Q: The target is a flavodoxin family protein from Gammaproteobacteria, possibly a single domain of it: MVIFSTISGTTRKVAQRVAERIGDSKILDARTAMTLVPNHDIRYVLLFCPTYGDEEAEEDFETLLISYDWSALSGTAFAFCELGIYTGYEDFGHGLVDMVRQTLTHHGLRELVPPLSVDTVPITDWAMVDVWADLVSSRLAETA

The starting binder is a nanobody, numbered sequentially along its chain: EVQLVESGGGLVQAGGSLRLSCVASGIDISISRLAWYRQPPGNERDWVATILPSYTKYADSVKGRFTVSRDNAKNTLYLQMNSLEPEDTATYYCWDRYNRIWGQGTLVTVSS

In silico complex, binder last:
């Protein structure tokens, strides 16, 4: 029920769109999320980060990924969405996906769905965001 | 272990058609981000198409001539190539973005 995201204008809008579509009202930037004590009411974590976002958002996300007490959320489901330019460049820019998957699975979190790489330039691919959100919602309903 | 195996390449006359296959194992292609690439002889790999569950996008050079489809029961991705031109001569690869796996490739030669 807790969503973590790094902040840029586009990343926040994508995170908000997914949250609305799955019926979750709790959206936190990564800096705010760092201050939350892990608790047993957290059933899933959705993470959103640009691969070519503003430096502040990337730094806060990296700090969250490296420093948060993820082991306290062992067994919790997660899903990750990266934002950037991927269509036509599919063979580039995997480092963030790999880092998120490796870090969170190492701490015992379980990947709910495959990651999403969504194009946000020249315009955000909202159809792709919505398809992924529906997959997330379906998988959460199976585990409820 | 994730593996992708391309097949269906061969020699074809200009204006002809060919269908390539990419058989996947270790992943579920129905929810994957897959792509077709091609590498012309002596050149870099060029993007051909990106494939998502209900979404496909094509390079401008192949729009209207190439079509991607999936058979989820066979875990197989297809590339239907029509109106082939000598410039389409290349080794064709499928790519899985999320696991960073290439297939071994299948050679397509289009003669004039």

Where do they meet?

A: The site spans the target's Y86–F92 loop, a helix carrying H94, D98 and R101, the loop and strand from V113 to S117, and the stretch from D125 to R139. The nanobody uses all three CDRs and some framework residues. All structures and binding effects here come from computation, not experiment. Each variant is compared with the template, the best design so far, and every mutation is in the binder.

Q: What do S30D and R33Q do in CDR1?

A: Predicted binding is about the same, so the starting design remains the template. Position 30 has no steady contact either way. Q33 keeps the hydrogen bond to the target's S117 backbone but gives up arginine's bond to T87 and salt bridge with E90, which suggests that this charge pair is dispensable.

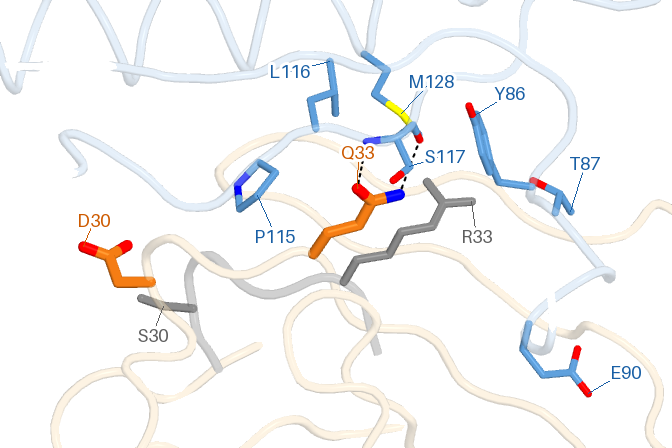
R33Q and S30D near target T87, E90 and S117, with old side chains gray, new ones orange and target residues blue. These views use one predicted model apiece and draw its polar contacts as dashes; the text counts only contacts that most of the models share.

Q: And R33Q with W95L in CDR3?

A: Predicted binding is stronger, and this becomes the template. Q33 now only grazes the target's P115. W95 lay against target E90, D91 and H94 and bonded to the E90 backbone, whereas the smaller leucine touches just E90. The binder's Y37 trades its bonds to target D91 for ones to the G88 backbone and E90. The pair may let the nanobody settle differently against this loop, but neither mutation can be credited alone.

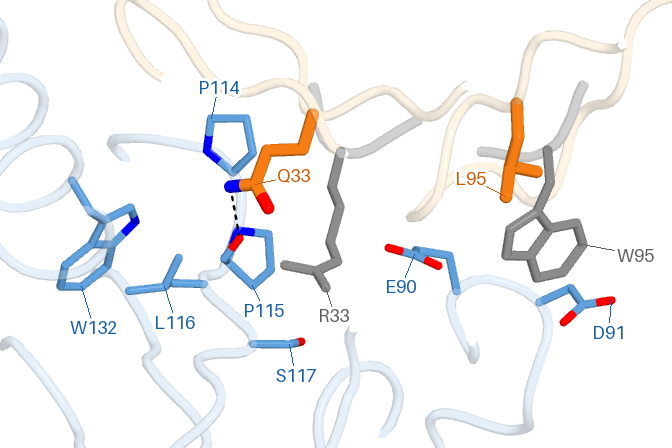
R33Q and W95L with target E90, D91 and P115–S117.

Q: What about L95N and Y98R, both in CDR3?

A: Predicted binding is far weaker, with no reliable pose to inspect. In the template, Y98 rests on the target's V97 and P115 and hydrogen-bonds to P115 and S117. Arginine there might be repelled by the target's nearby R101, though that is only an inference.

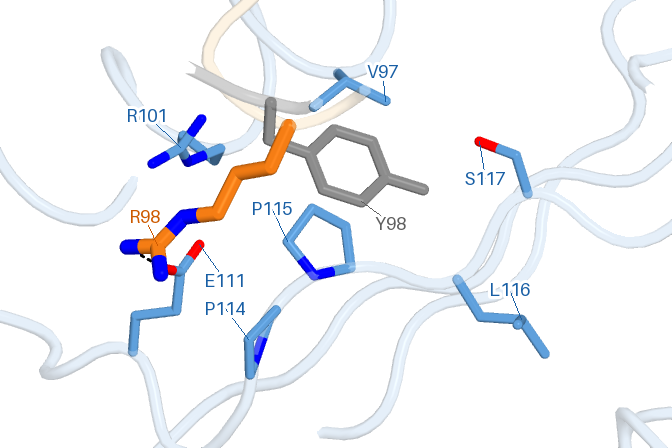
Y98R with target V97, R101, P115 and S117.

Q: Suppose L95N is paired with Y98L?

A: This gives weaker predicted binding. N95 still touches the target's E90, and L98 still meets V97 and P115, but leucine cannot make the tyrosine's hydrogen bonds. The cost could arise at either position.

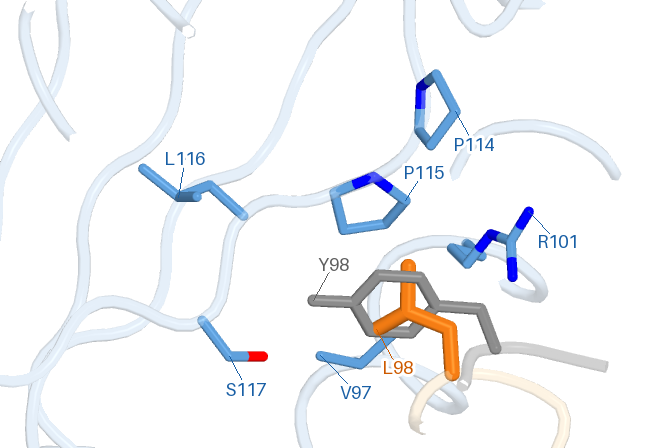
Y98L with target V97, P115 and S117.

Q: How does Y98R fare with Y55D in CDR2?

A: Binding is predicted to be far weaker, and the complex cannot be placed with confidence. The template's Y55 hydrogen-bonds to the target's D125 and lies across A127, M128 and V131. Aspartate would remove the ring and bring a negative charge toward D125. Y98R is also suspect, since both variants carrying it lack a dependable pose.

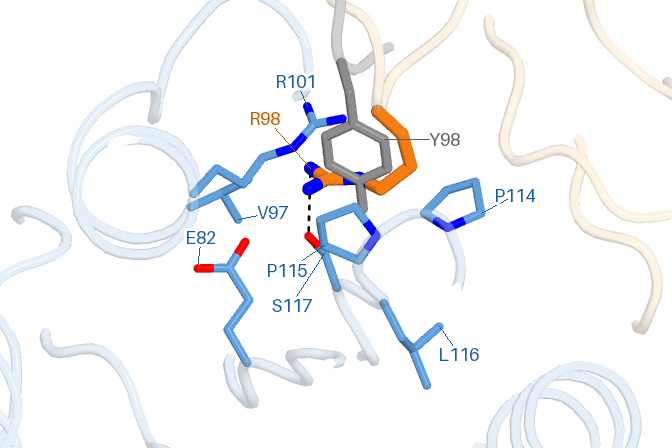
Y98R with target E82, V97, R101 and P115.

Q: What does Y55Q do alone?

A: It weakens predicted binding. Glutamine preserves the hydrogen bond to the target's D125 but loses the packing on A127, M128 and V131. The tyrosine's value therefore seems to include its broad ring, which covers a nonpolar patch on the helix.

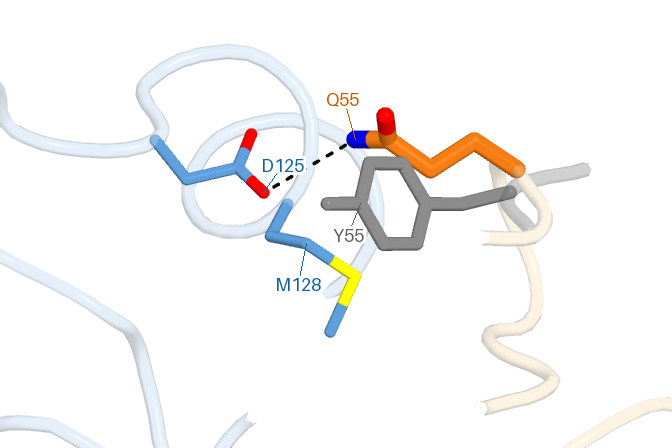
Y55Q with target D125 and M128, the old binder laid onto the new pose.

Q: And Y55I with R97T in CDR3?

A: Predicted binding is weaker. Isoleucine reaches only the target's A127 and cannot bond to D125. R97 lay along target Y86, E90 and H94, with a hydrogen bond to H94, while threonine retains only E90. Both shorter side chains lose reach, and their effects cannot be separated.

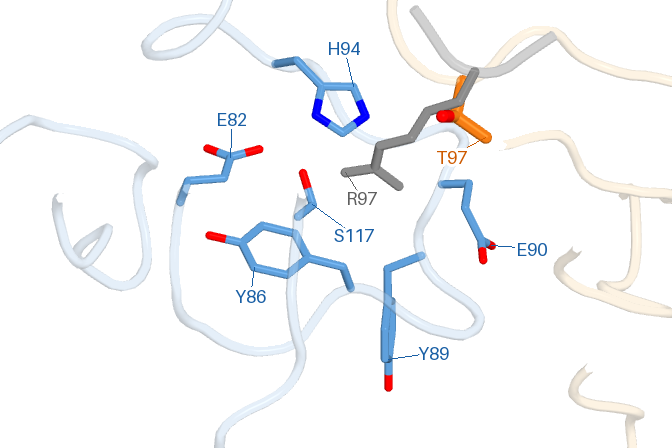
R97T with target Y86, E90 and H94.

Q: What happens with Y98A?

A: Predicted binding is far stronger, and this variant is the new template. Alanine keeps the contact with target P115 while shedding the tyrosine's hydrogen bonds and its contact with V97. Elsewhere, the binder's Q33 bonds to the target's S117 backbone, and framework R45 forms a salt bridge with target E90 as Y37 and L95 let go of it. The bulky ring may have been preventing a better overall fit, despite its own contacts.

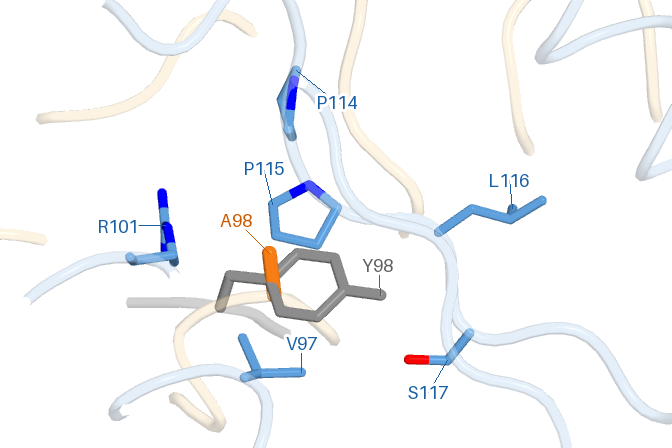
Y98A with target V97, P115 and S117.

Q: What about I31G in CDR1 together with L95W?

A: Predicted binding hardly changes, and the template stays. I31 sits against the target's P114 and L135, which glycine merely brushes. L95 has no steady contact by now, while tryptophan reaches target E90, and the binder's R45 loses its salt bridge. Either the effects offset each other or neither matters much.

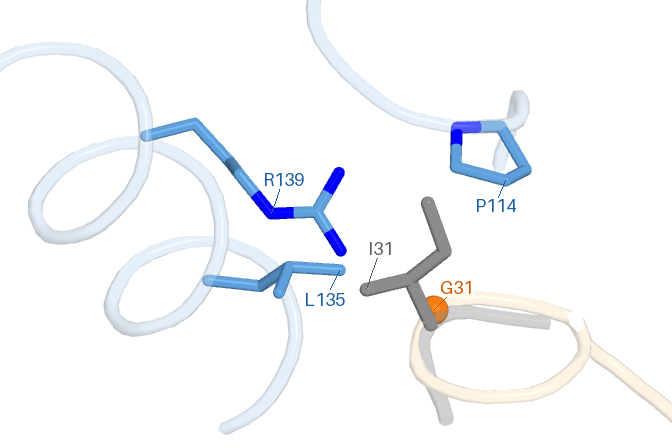
I31G with target P114, L135 and R139.

Q: And L95W with A98S?

A: Predicted binding is again about level. W95 touches the target's E90, and the binder's R45 loses that contact. S98 stays on target P115 and adds a hydrogen bond from its own backbone to R101. A small side chain seems to suffice at 98, and this template shows no clear need for leucine at 95.

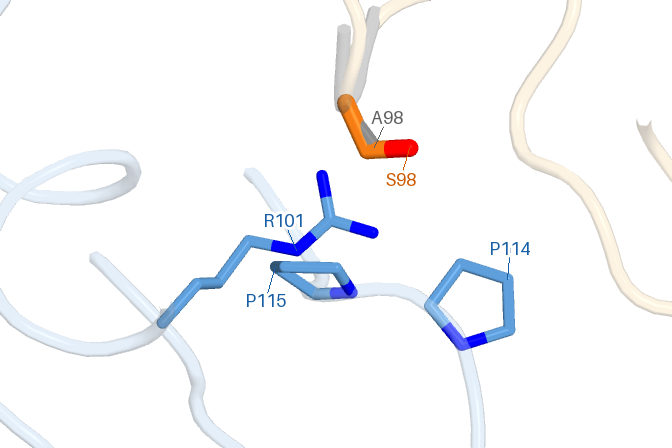
A98S with target R101, P114 and P115.

Q: What do I31L and the CDR2 mutation S54R bring?

A: They leave predicted binding essentially unchanged. Leucine keeps the target's P114 and L135 and also reaches R139. S54 skims target V131, and arginine only skims V131 and D134, forming no salt bridge with that acidic residue.

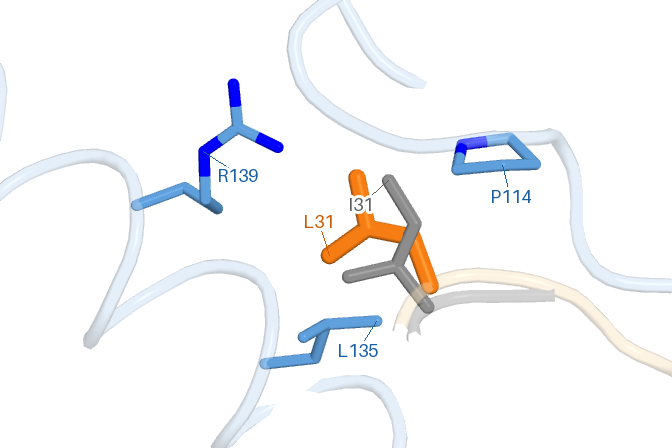
I31L with target P114, L135 and R139.

Q: What of R97I and N99Q in CDR3?

A: Predicted binding is far weaker, and no trustworthy pose emerges. In the template, R97 hydrogen-bonds to the target's Y86 backbone and lies against S117, while N99 bonds to target R101. Isoleucine has no side-chain donor, and glutamine holds its amide farther out, so either mutation could disturb a polar anchor.

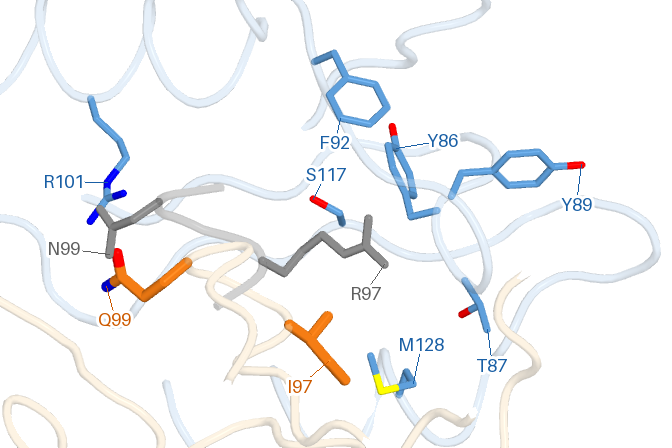
R97I and N99Q with target Y86, R101 and S117.

Q: How about D28Y in CDR1 with Y55L?

A: The pair makes predicted binding far weaker. Neither residue at 28 has a steady contact. L55 keeps the target's A127 and M128 but loses V131 and D125, and the binder's R45 and R97 lose their bonds to target E90 and Y86. Nonpolar bulk seems a poor substitute for tyrosine, although D28Y may contribute.

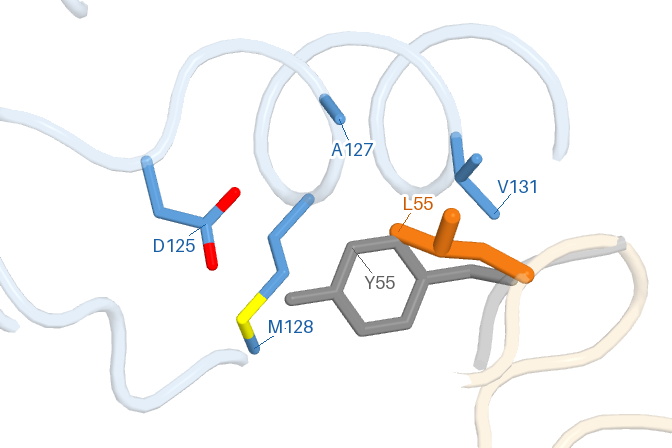
Y55L with target D125, A127, M128 and V131.

Q: And Q33I with K57H in CDR2?

A: Binding is expected to be far weaker. Isoleucine touches the target's L116 but cannot reproduce glutamine's hydrogen bond to the S117 backbone, and the binder's I31 and R45 lose target P114 and E90. Position 57 only brushes target D125 before and after. That points toward position 33 without isolating it.

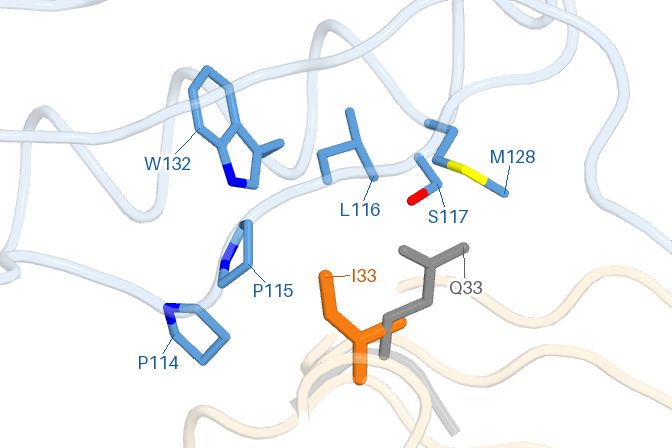
Q33I with target P115, L116 and S117.

Q: What does restoring arginine with Q33R do?

A: Predicted binding becomes far weaker. R33 makes a salt bridge with the target's E90 but loses S117, while the binder's R45 and W102 come away from E90. Arginine and glutamine looked comparable in the starting design, where R33 also reached S117, so the preference for glutamine appears to depend on the surrounding fit.

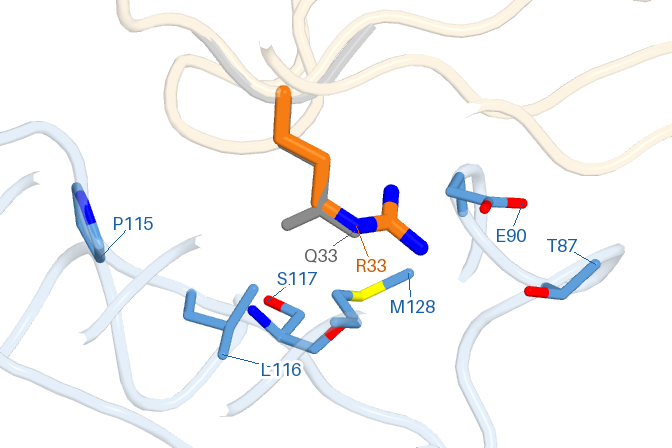
Q33R with target E90 and S117.

Q: And I31L by itself?

A: Predicted binding stays about the same, so it is not carried forward. Like isoleucine, leucine rests on the target's P114 and L135, and its added contact with R139 brings no evident benefit.

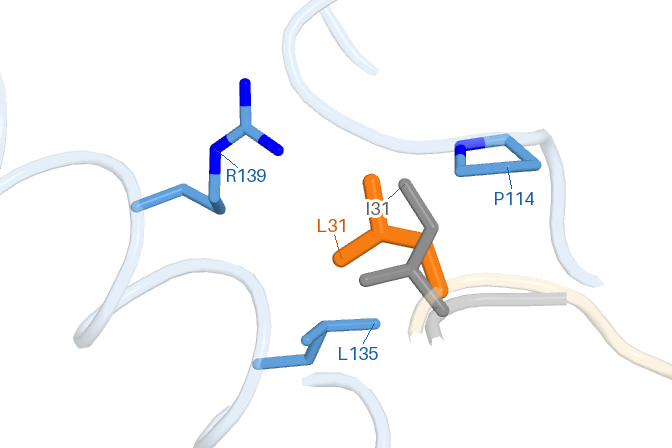
I31L beside target P114, L135 and R139.

Q: What about I29V in CDR1 and P53G in CDR2?

A: Predicted binding is stronger, and both enter the template. Their own contacts do not explain it: position 29 has no steady partner, and 53 only grazes the target's V131 as either residue. However, the binder's L52 gains target W132 and L135, as I31 leaves L135. Glycine may free CDR2 to settle against the helix, but I29V could share the credit.

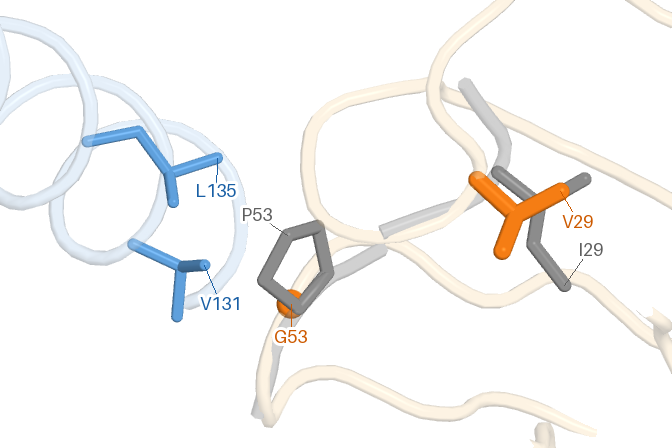
P53G and I29V with target V131 and L135.

Q: Which design comes out best overall?

A: The one carrying I29V, R33Q, P53G, W95L and Y98A. Its interface is modelled with confidence, and its predicted binding is far stronger than that of the starting design: EVQLVESGGGLVQAGGSLRLSCVASGIDVSISQLAWYRQPPGNERDWVATILGSYTKYADSVKGRFTVSRDNAKNTLYLQMNSLEPEDTATYYCLDRANRIWGQGTLVTVSS

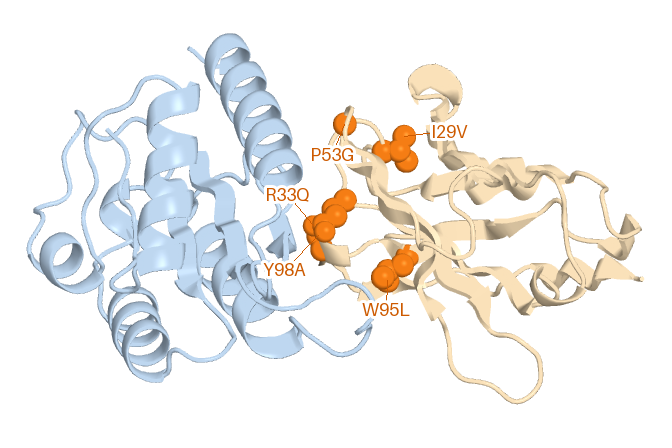
The whole final complex, with the target pale blue, the binder pale orange and side chains that differ from the start as orange spheres.

Q: What does this target want from a binder?

A: The predictions favor tyrosine at binder position 55, bonding to the target's D125 while covering A127, M128 and V131, with nonpolar L52 against target W132 and L135. They favor a small residue at 98, alanine or serine, beside target P115, and glutamine at 33 for the target's S117 backbone. They also support keeping R97, which bonds to the backbone of target Y86 and Y89, and N99, which meets target R101, though neither is changed alone.

The binder's Y37, W47 and W102 hold the target's T87–E90 loop, and its D28 and R100 form salt bridges with target R139 and D98, but their individual worth is unknown. Positions 31, 54 and 95 look tolerant of the substitutions tried on the Y98A template, and V29 and G53 are favored as a pair.

The predictions argue against bulk at 98, replacements for Y55 that keep only its polar or its nonpolar role, and arginine or probably isoleucine at 33 once the other favored residues are in place. An added contact, even a salt bridge to the target's E90, does not by itself mean stronger predicted binding.